The target is a domain of the bovine cation-independent mannose-6-phosphate receptor (UniProt P08169): LLCGVSDGKQRFDLSALARHSELEQNWEAVDGSQREAEKKHFFINICHRVLQTGQARGCPEDAAVCAVDKNGSKNLGRFISSPTREKGNIQLSYSDGDECGGGQKIITNITLMCKPGDLESAPVLTTSRADGCFYEFEWRTAAACVL

The starting antibody Fv, numbered sequentially along each chain (H: heavy, L: light, target residues unprefixed): VH: QVQLVQSGAEVKKPGASVKVSCKAFGYTFTDYYLHWVRQAPGQGLEWVGWINPNSGGTNYAQKFKGRVTMTRDTSISTAYMELSRLRSDDTAVYYCARDEGYSYGFFDYWGQGTMVTVSS VL: DIQMTQSPSSVSASVGDRVTIACRASQSISSYLNWYQQRPGKAPQLLIYAASSLQSGVPSRFSGSGSGTDFTLTINSLQPEDFATYYCQQSYRWPYTFGGGTKLEIK

Predicted structure:
């Protein structure tokens, strides 16, 4: 698996966003549409499983995105596909998450968009499908800019 | 009010098994993890593991894997910890504890403790 | 596993004194550090969670501070009911681990 993509002329490398050490922190997003007691927290890693520390300590060990709430944690997808180039952006598709009904497994897509000079941004939840089987995040970051 | 009530003291011989119960009152049993923590006489606290009462999923400290089994019965809001192949150094008070702050992992309510004595 | 070291192992103090108890983690645990009080013959009770957040119903004379590896529990104006053993506990990762305890004796 690669943590980057090339479209023939341009090269992209997301490895700066990967968190490998338990002394680092996962990337985090919160579903702000919920009241505090019902909030779902999302722990996200790039090209790597989430670190099982802090609020993510109970996450499944192979999850690349993990949702945590008062009822426990869920695997929202694994890093089993390399990033792709999608209409000027970079997409990571994490698949083979927990079962979510009807024989389906959860999939999470992360769309990374170049924002020069911004390495302090965070992913933002943009889609949470009602059947619980699909999640989408957008992330504006300098790490998504061409090399 | 939240309360965790444990089964009574047990005296066992080495090699036997013990099953301690923890009945929950005053909250939705399946919404919170239950942990087991033990304390040998005159000693500190030692984490044994947890059970998620909603899913039945468990996590055990390495020291206890293969000898401990945690289960629950959601119809009576009761969790169980069974420890097998008991040794004299398993003599301890065994507590169940509720994990209220799953984000911070603290124990806001504890059972009264169950003394398990292992002696020949 | 993350090792938690408490000091001192025991302390004697008088009513009204200020007492400070230290807890050190073998690696950074951010603010995932909790403090418990255990009176003789009783189950532990939560005092402080997330390093510095006071649990509901706990007197304000208790406070916690620190992050990373070094943490402190402070008891201001010690009262007779504070005679107990105090434990820190990390919740940064499994397995949860506790400090060895600090026994507070009141003269």
């Amino acid at each position: 698996l690669l943590c980057g993509v090339s479209d023939g002329k341009q090269r992209f490398d997301l490895s700066a966003l990967a968190r490998h050490s338990e002394l680092e922190q996962n990337w985090e997003a919160v579903d702000g549409s919920q009241r505090e007691a019902e909030k779902k927290h999302f722990f996200i890693n790039i090209c790597h499983r989430v670190l099982q520390t802090g609020q993510a300590r109970g996450c499944p060990e192979d999850a690349a995105v993990c949702a945590v709430d008062k009822n426990g944690s869920k695997n929202l997808g694994r890093f089993i596909s390399s990033p792709t180039r999608e209409k000027g952006n970079i997409q990571l598709s994490y698949s083979d998450g927990d079962e979510c009904g009807g024989g389906q497994k959860i999939i999470t897509n992360i769309t990374l968009m170049c924002k020069p000079g911004d390495l302090e941004s965070a992913p933002v939840l943009t889609t949470s499908r009602a059947d619980g089987c699909f999640y989408e995040f957008e992330w504006r970051t300098a790490a998504a800019c061409v090399l | 009010q939240v309360q965790l009530v444990q089964s009574g003291a047990e005296v066992k011989k080495p090699g036997a098994s013990v099953k301690v119960s923890c009945k929950a009152f005053g909250y939705t049993f399946t919404d919170y993890y239950l942990h087991w923590v033990r304390q040998a006489p005159g000693q500190g606290l030692e984490w044994v593991g947890w059970i998620n009462p909603n899913s039945g999923g468990t996590n055990y400290a390495q020291k206890f894997k293969g000898r401990v089994t945690m289960t629950r019965d959601t119809s009576i809001s009761t969790a169980y910890m069974e420890l097998s192949r008991l040794r004299s150094d398993d003599t301890a008070v065994y507590y169940c504890a509720r994990d209220e702050g799953y984000s911070y992992g603290f124990f806001d309510y504890w059972g009264q403790g169950t003394m398990v004595t292992v002696s020949s | 596993d993350i090792q938690m070291t408490q000091s001192p192992s025991s302390v004697s103090a008088s009513v009204g004194d200020r007492v400070t108890i230290a807890c050190r983690a073998s690696q950074s645990i951010s603010s995932y550090l909790n403090w418990y009080q255990q009176r003789p013959g009783k189950a532990p009770q939560l005092l402080i969670y997330a390093a510095s957040s006071l649990q509901s119903g706990v007197p304000s004379r208790f406070s916690g501070s620190g992050s990373g590896t070094d943490f402190t529990l402070t008891i201001n104006s010690l009262q007779p009911e504070d005679f107990a053993t105090y434990y820190c506990q990390q919740s940064y990762r499994w397995p949860y681990t506790f400090g060895g305890g600090t026994k507070l004796e009141i003269k």

All structures here, and all verdicts on binding, are computed rather than measured.

Q: Does combining H:aspartate 31 to glycine, H:tyrosine 104 to glutamate and L:tryptophan 94 to isoleucine weaken or strengthen the binder's predicted grip?

A: Neither, it stays just as poor. Both the starting design and this candidate lack a reliable pose, so no contacts can be compared. The start remains the parent sequence.

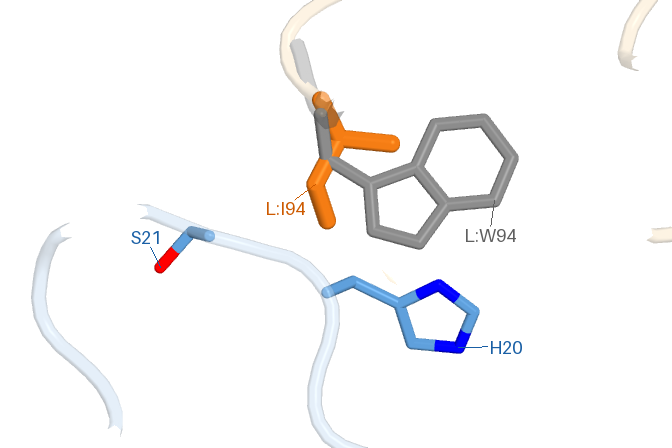
L:tryptophan 94 to isoleucine near His20 and Ser21, with the old side chain overlaid in gray, the new one orange and target residues blue. Throughout, dashed lines are the polar contacts of just the one model drawn; a bond that most other predictions lack is treated as absent in the text.

Q: Are H:tyrosine 102 to tryptophan, H:phenylalanine 106 to tyrosine and L:tryptophan 94 to isoleucine likely to strengthen binding?

A: No, they are predicted to be neutral. Exchanging aromatics in CDR-H3 while shrinking one in CDR-L3 leaves the binder's placement uncertain, and nothing is kept.

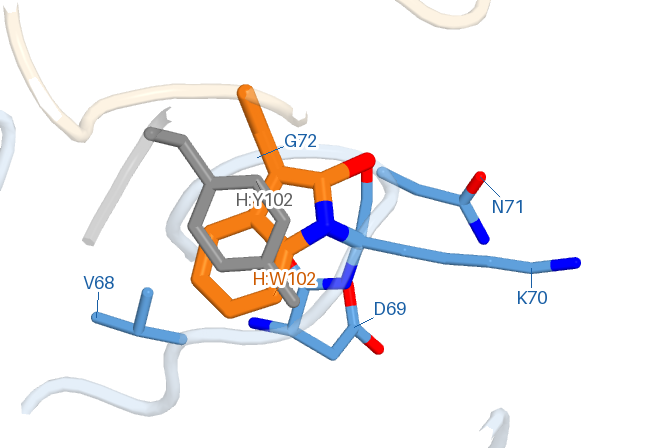
H:tyrosine 102 to tryptophan, overlaid beside target residues Val68 to Gly72.

Q: Does predicted binding get worse or better with L:tryptophan 94 to isoleucine alone?

A: Most likely neither. The smaller, branched side chain is not enough to settle the binder on a site, and the parent sequence stands.

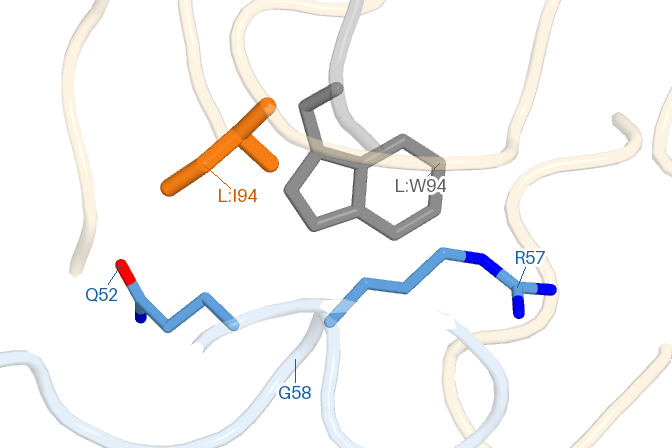
L:tryptophan 94 to isoleucine, with Gln52, Arg57 and Gly58.

Q: Does pairing H:glycine 57 to arginine with L:tryptophan 94 to isoleucine weaken or strengthen the modelled grip?

A: Neither, it is as poor as before. With a positive charge added to CDR-H2 there is still no trustworthy interface to interpret, and the pair is dropped.

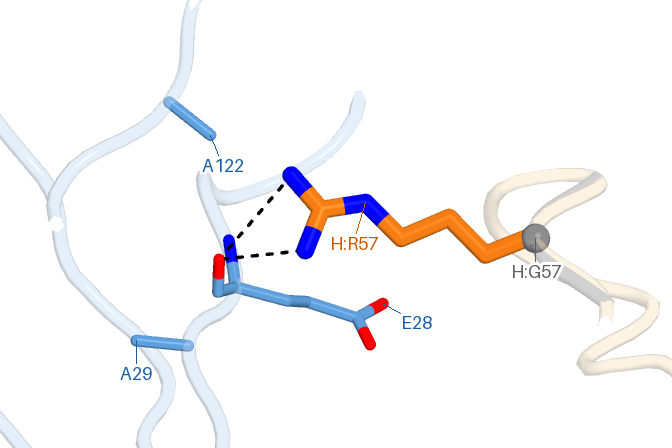
H:glycine 57 to arginine, overlaid near Glu28, Ala29 and Ala122.

Q: Is H:glycine 101 to proline, with L:tryptophan 94 to isoleucine, likely to strengthen binding?

A: Yes, the predicted gain is large. A defined pose appears, with H:Pro101 resting against Lys70 and Gly72 and L:Ile94 grazing Arg57. Since the isoleucine alone did not help, the proline makes the difference, though it may need its partner. Its ring plausibly stiffens CDR-H3 and offers a nonpolar surface that glycine lacks. Both mutations enter the parent sequence.

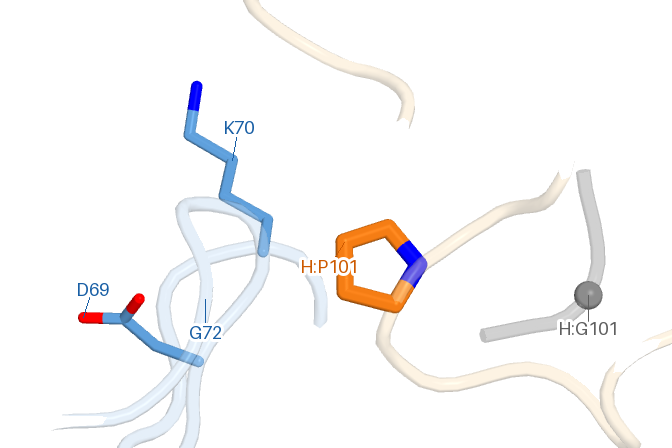
H:glycine 101 to proline, overlaid near Asp69, Lys70 and Gly72.

Q: Does predicted binding get worse or better with H:proline 101 to glycine, L:serine 30 to lysine and L:serine 31 to asparagine?

A: Probably worse, though with some doubt. The ring that met Lys70 and Gly72 is gone, and the pose becomes uncertain again. Neither serine had a lasting contact, which casts suspicion on the glycine without isolating it. The parent sequence stays.

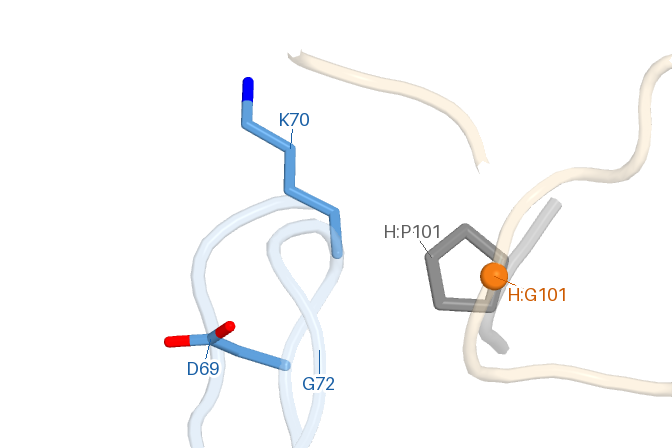
H:proline 101 to glycine, with Asp69, Lys70 and Gly72.

Q: Does H:proline 101 to glycine, with L:glutamine 27 to arginine, weaken or strengthen the computed grip?

A: It weakens it greatly. The candidate gives up both the proline's packing and the hydrogen bond from L:Gln27 to Glu22, and no dependable pose remains. Glycine again accompanies the loss, suggesting that this position needs bulk or restraint. Neither mutation is kept.

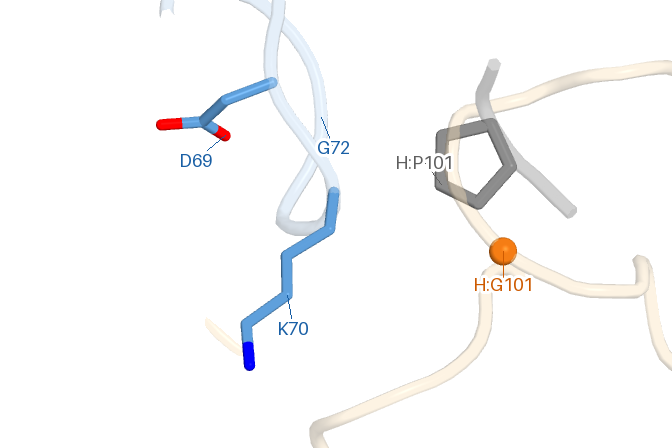
H:proline 101 to glycine beside the target's Asp69, Lys70 and Gly72.

Q: Are H:aspartate 99 to glutamate, H:glutamate 100 to aspartate and H:proline 101 to tryptophan likely to strengthen binding?

A: Yes, by a wide predicted margin. Where proline met Lys70 and Gly72, H:Trp101 spreads over Asp69 and Lys70 and reaches the strand residues His41 and Val68. H:Glu99 preserves the salt bridge to Arg57, while H:Asp100 gives up a faint contact with that arginine.

Nearby, H:Asn52 moves its hydrogen bond from the backbone of Asn71 to that of Lys70, which H:Asn54 also bonds to while leaning on Asn71. H:Tyr33 leaves Gly72, and H:Tyr102 leaves Asp69. The broad indole is a plausible source of the gain, although no mutation is isolated, and proline's rigidity is evidently not essential. All three are carried forward.

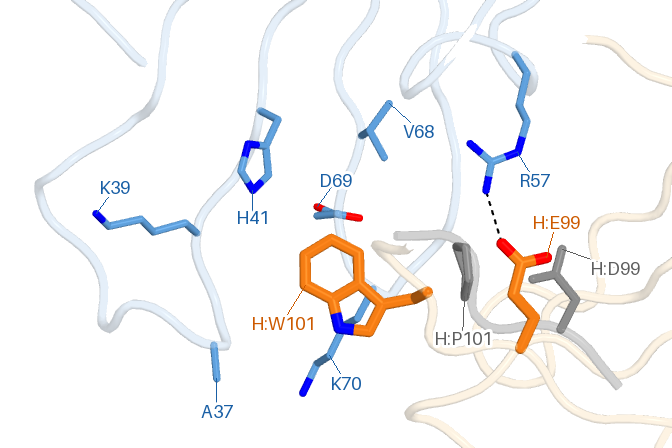
H:proline 101 to tryptophan and H:aspartate 99 to glutamate, with His41, Arg57, Val68, Asp69 and Lys70.

Q: Does predicted binding get worse or better with H:serine 55 to lysine and L:serine 28 to tyrosine?

A: Most likely neither. H:Lys55 lies against Asn71 instead of hydrogen bonding to its backbone, and L:Tyr28 rests on Leu23, which serine only brushed. Packing grows elsewhere too, but hydrogen bonds to His41, Glu22 and the Gln55 backbone disappear. Gains and losses seem to cancel, and the parent sequence is unchanged.

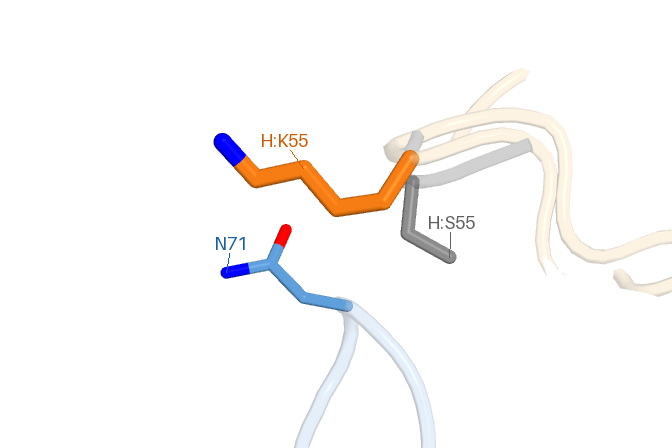
H:serine 55 to lysine, with Asn71.

Q: Do L:serine 30 to arginine and L:arginine 93 to lysine weaken or strengthen the modelled grip?

A: Neither, it is essentially unchanged. L:Lys93 keeps the salt bridge to Glu22 and the packing against Glu22 and Thr53, as suits another long, positive side chain. L:Arg30 touches and hydrogen bonds to Gln25, where serine had no stable partner. Such a polar contact may only repay the cost of displacing water. The pair is set aside.

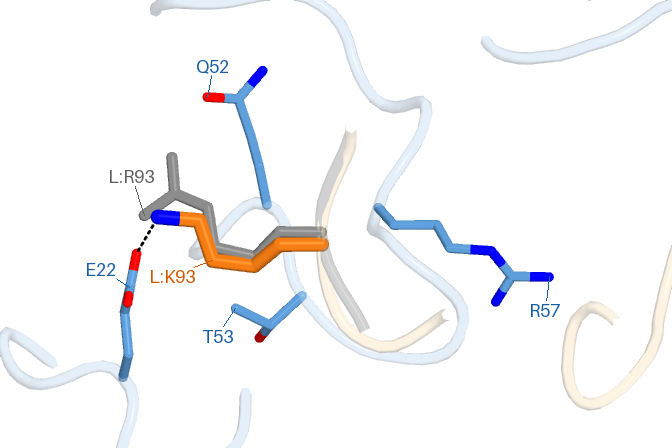
L:arginine 93 to lysine, with Glu22, Gln52, Thr53 and Arg57.

Q: Is L:glutamine 27 to arginine alone likely to strengthen binding?

A: No, the prediction is neutral. The hydrogen bond to Glu22 becomes simple packing, and L:Arg93 loses its salt bridge there, perhaps because the arginines compete. The heavy chain gains some contact with Lys70 and Asn71. The mutation is not kept, but its neutrality here suggests that H:Gly101 caused the loss when they were paired.

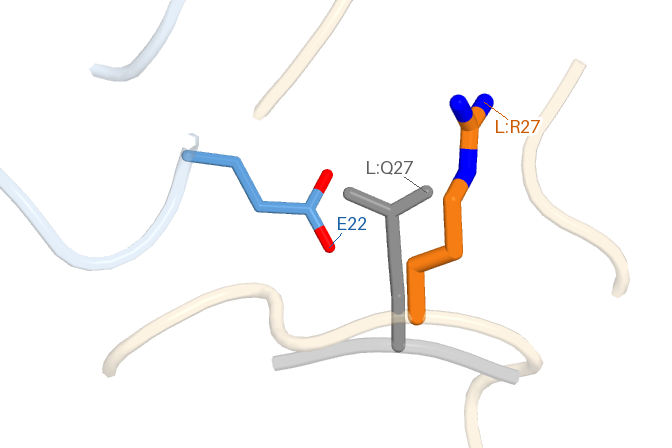
L:glutamine 27 to arginine, with Glu22.

Q: Does predicted binding get worse or better with H:aspartate 100 to proline, L:serine 28 to tyrosine and L:serine 30 to arginine?

A: Better. L:Tyr28 turns a glancing touch on Leu23 into packing across Glu22 and Leu23, and L:Arg30 again bonds to Gln25. In exchange, H:Trp101 leaves Val68, while Glu22 loses its hydrogen bond from L:Gln27 and its packing with L:Arg93.

H:Pro100, like the aspartate, has no persistent target contact, so any benefit may come from shaping the loop. Each light-chain mutation appeared earlier in a neutral candidate, so the gain could reflect their combination, the proline, or both. All three join the parent sequence.

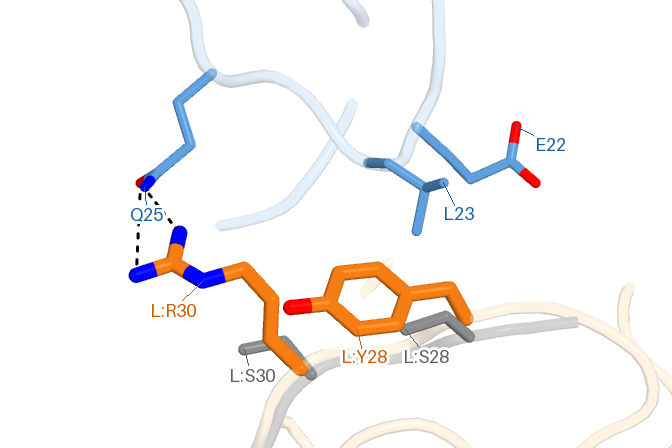
L:serine 28 to tyrosine and L:serine 30 to arginine, with Glu22, Leu23 and Gln25.

Q: Do H:asparagine 54 to aspartate, H:asparagine 59 to tyrosine and L:tyrosine 28 to serine weaken or strengthen the computed grip?

A: They weaken it sharply, and the pose becomes unreliable. H:Asn54 bonded to the Lys70 backbone, probably as a donor, a role aspartate cannot fill. Serine removes the ring lying on Glu22 and Leu23, and tyrosine adds bulk where H:Asn59 made no regular contact. Any of these could contribute, and none is kept.

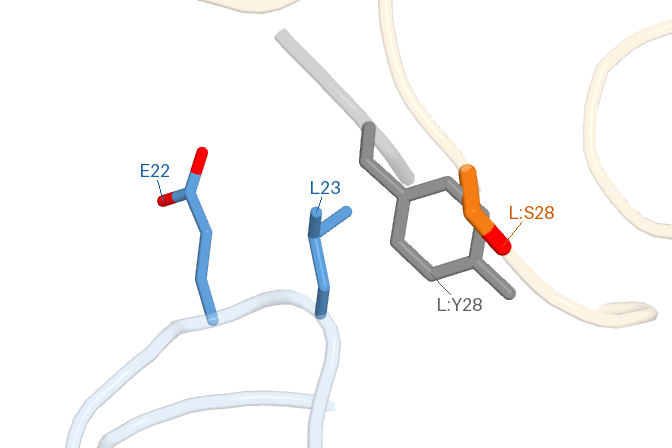
L:tyrosine 28 to serine, with Glu22 and Leu23.

Q: Are H:asparagine 59 to arginine, L:arginine 24 to glutamine and L:alanine 50 to threonine likely to strengthen binding?

A: No, they are predicted to weaken it greatly. H:Arg59 gains a hydrogen bond to the Gly58 backbone, but H:Asp31 loses its salt bridge to Lys70, and H:Asn54 shifts its bond from the Lys70 backbone to Asn71. Neither light-chain position engages the target before or after. The arginine may pull the heavy chain out of register, though indirect light-chain effects remain possible. The parent sequence stands.

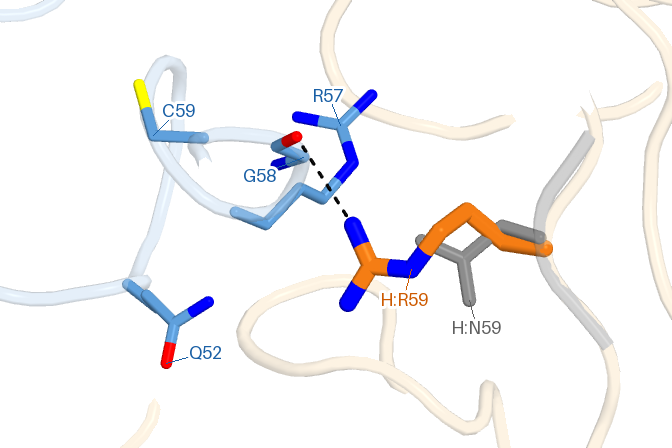
H:asparagine 59 to arginine, with the target's Gln52, Arg57, Gly58 and Cys59.

Q: Does predicted binding get worse or better with L:tyrosine 92 to leucine?

A: Worse. Leucine retains the contact with Thr53 and the main-chain hydrogen bond with Gly54, but loses tyrosine's packing against Gly54 and its bond to the Glu22 backbone. Bonds from L:Tyr32 to the Gln55 backbone and from L:Ser91 to Arg57 also vanish, and new ones from L:Gln27 and L:Arg30 apparently do not compensate. The site seems to suit a flat ring tipped with a hydroxyl, and tyrosine stays.

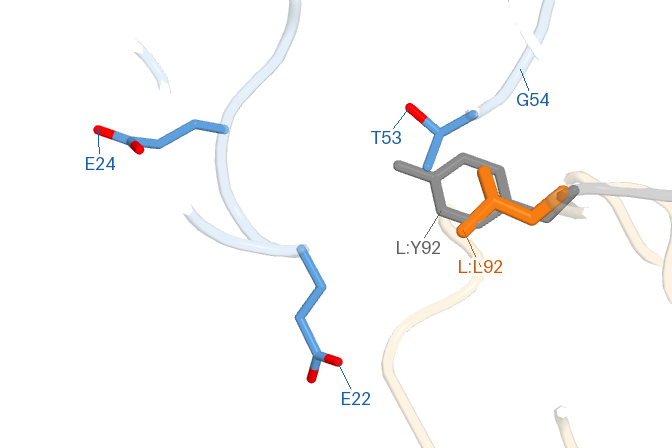
L:tyrosine 92 to leucine, with Glu22, Glu24, Thr53 and Gly54.

The best design overall carries H:Glu99, H:Pro100, H:Trp101, L:Tyr28, L:Arg30 and L:Ile94, and is predicted to bind far better than the start: VH: QVQLVQSGAEVKKPGASVKVSCKAFGYTFTDYYLHWVRQAPGQGLEWVGWINPNSGGTNYAQKFKGRVTMTRDTSISTAYMELSRLRSDDTAVYYCAREPWYSYGFFDYWGQGTMVTVSS VL: DIQMTQSPSSVSASVGDRVTIACRASQYIRSYLNWYQQRPGKAPQLLIYAASSLQSGVPSRFSGSGSGTDFTLTINSLQPEDFATYYCQQSYRIPYTFGGGTKLEIK

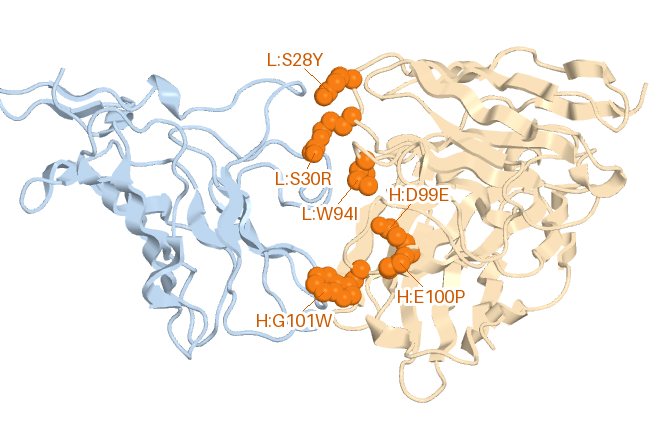
The final complex, with the target pale blue, the binder pale orange and side chains that differ from the start as orange spheres.

The predictions favor an aromatic CDR-H3 against this target, with H:Trp101 covering His41, Asp69 and Lys70, and H:Tyr102 meeting His41, Phe43, Gln55 and Val68. Acidic side chains answer the target's positive charges, H:Glu99 at Arg57 and H:Asp31 at Lys70, while L:Ile94 and L:Tyr96 also lie against Arg57. The small polar residues H:Asn52, H:Asn54 and H:Ser55 bond to the backbone of Lys70 and Asn71. On the light chain, L:Tyr92 bridges Glu22, Thr53 and Gly54, and L:Tyr28 and L:Arg30 extend the interface toward Leu23 and Gln25, an arrangement favored in company with H:Pro100. Many of these preferences rest on modelled contacts or grouped mutations.

The predictions argue against H:Gly101 and L:Leu92 and, less directly, against H:Asp54 or a bulky replacement for H:Asn59. They give little reason to add positive charges at the rim for their own sake, and favor preserving the hydrogen bonds to the target's backbone.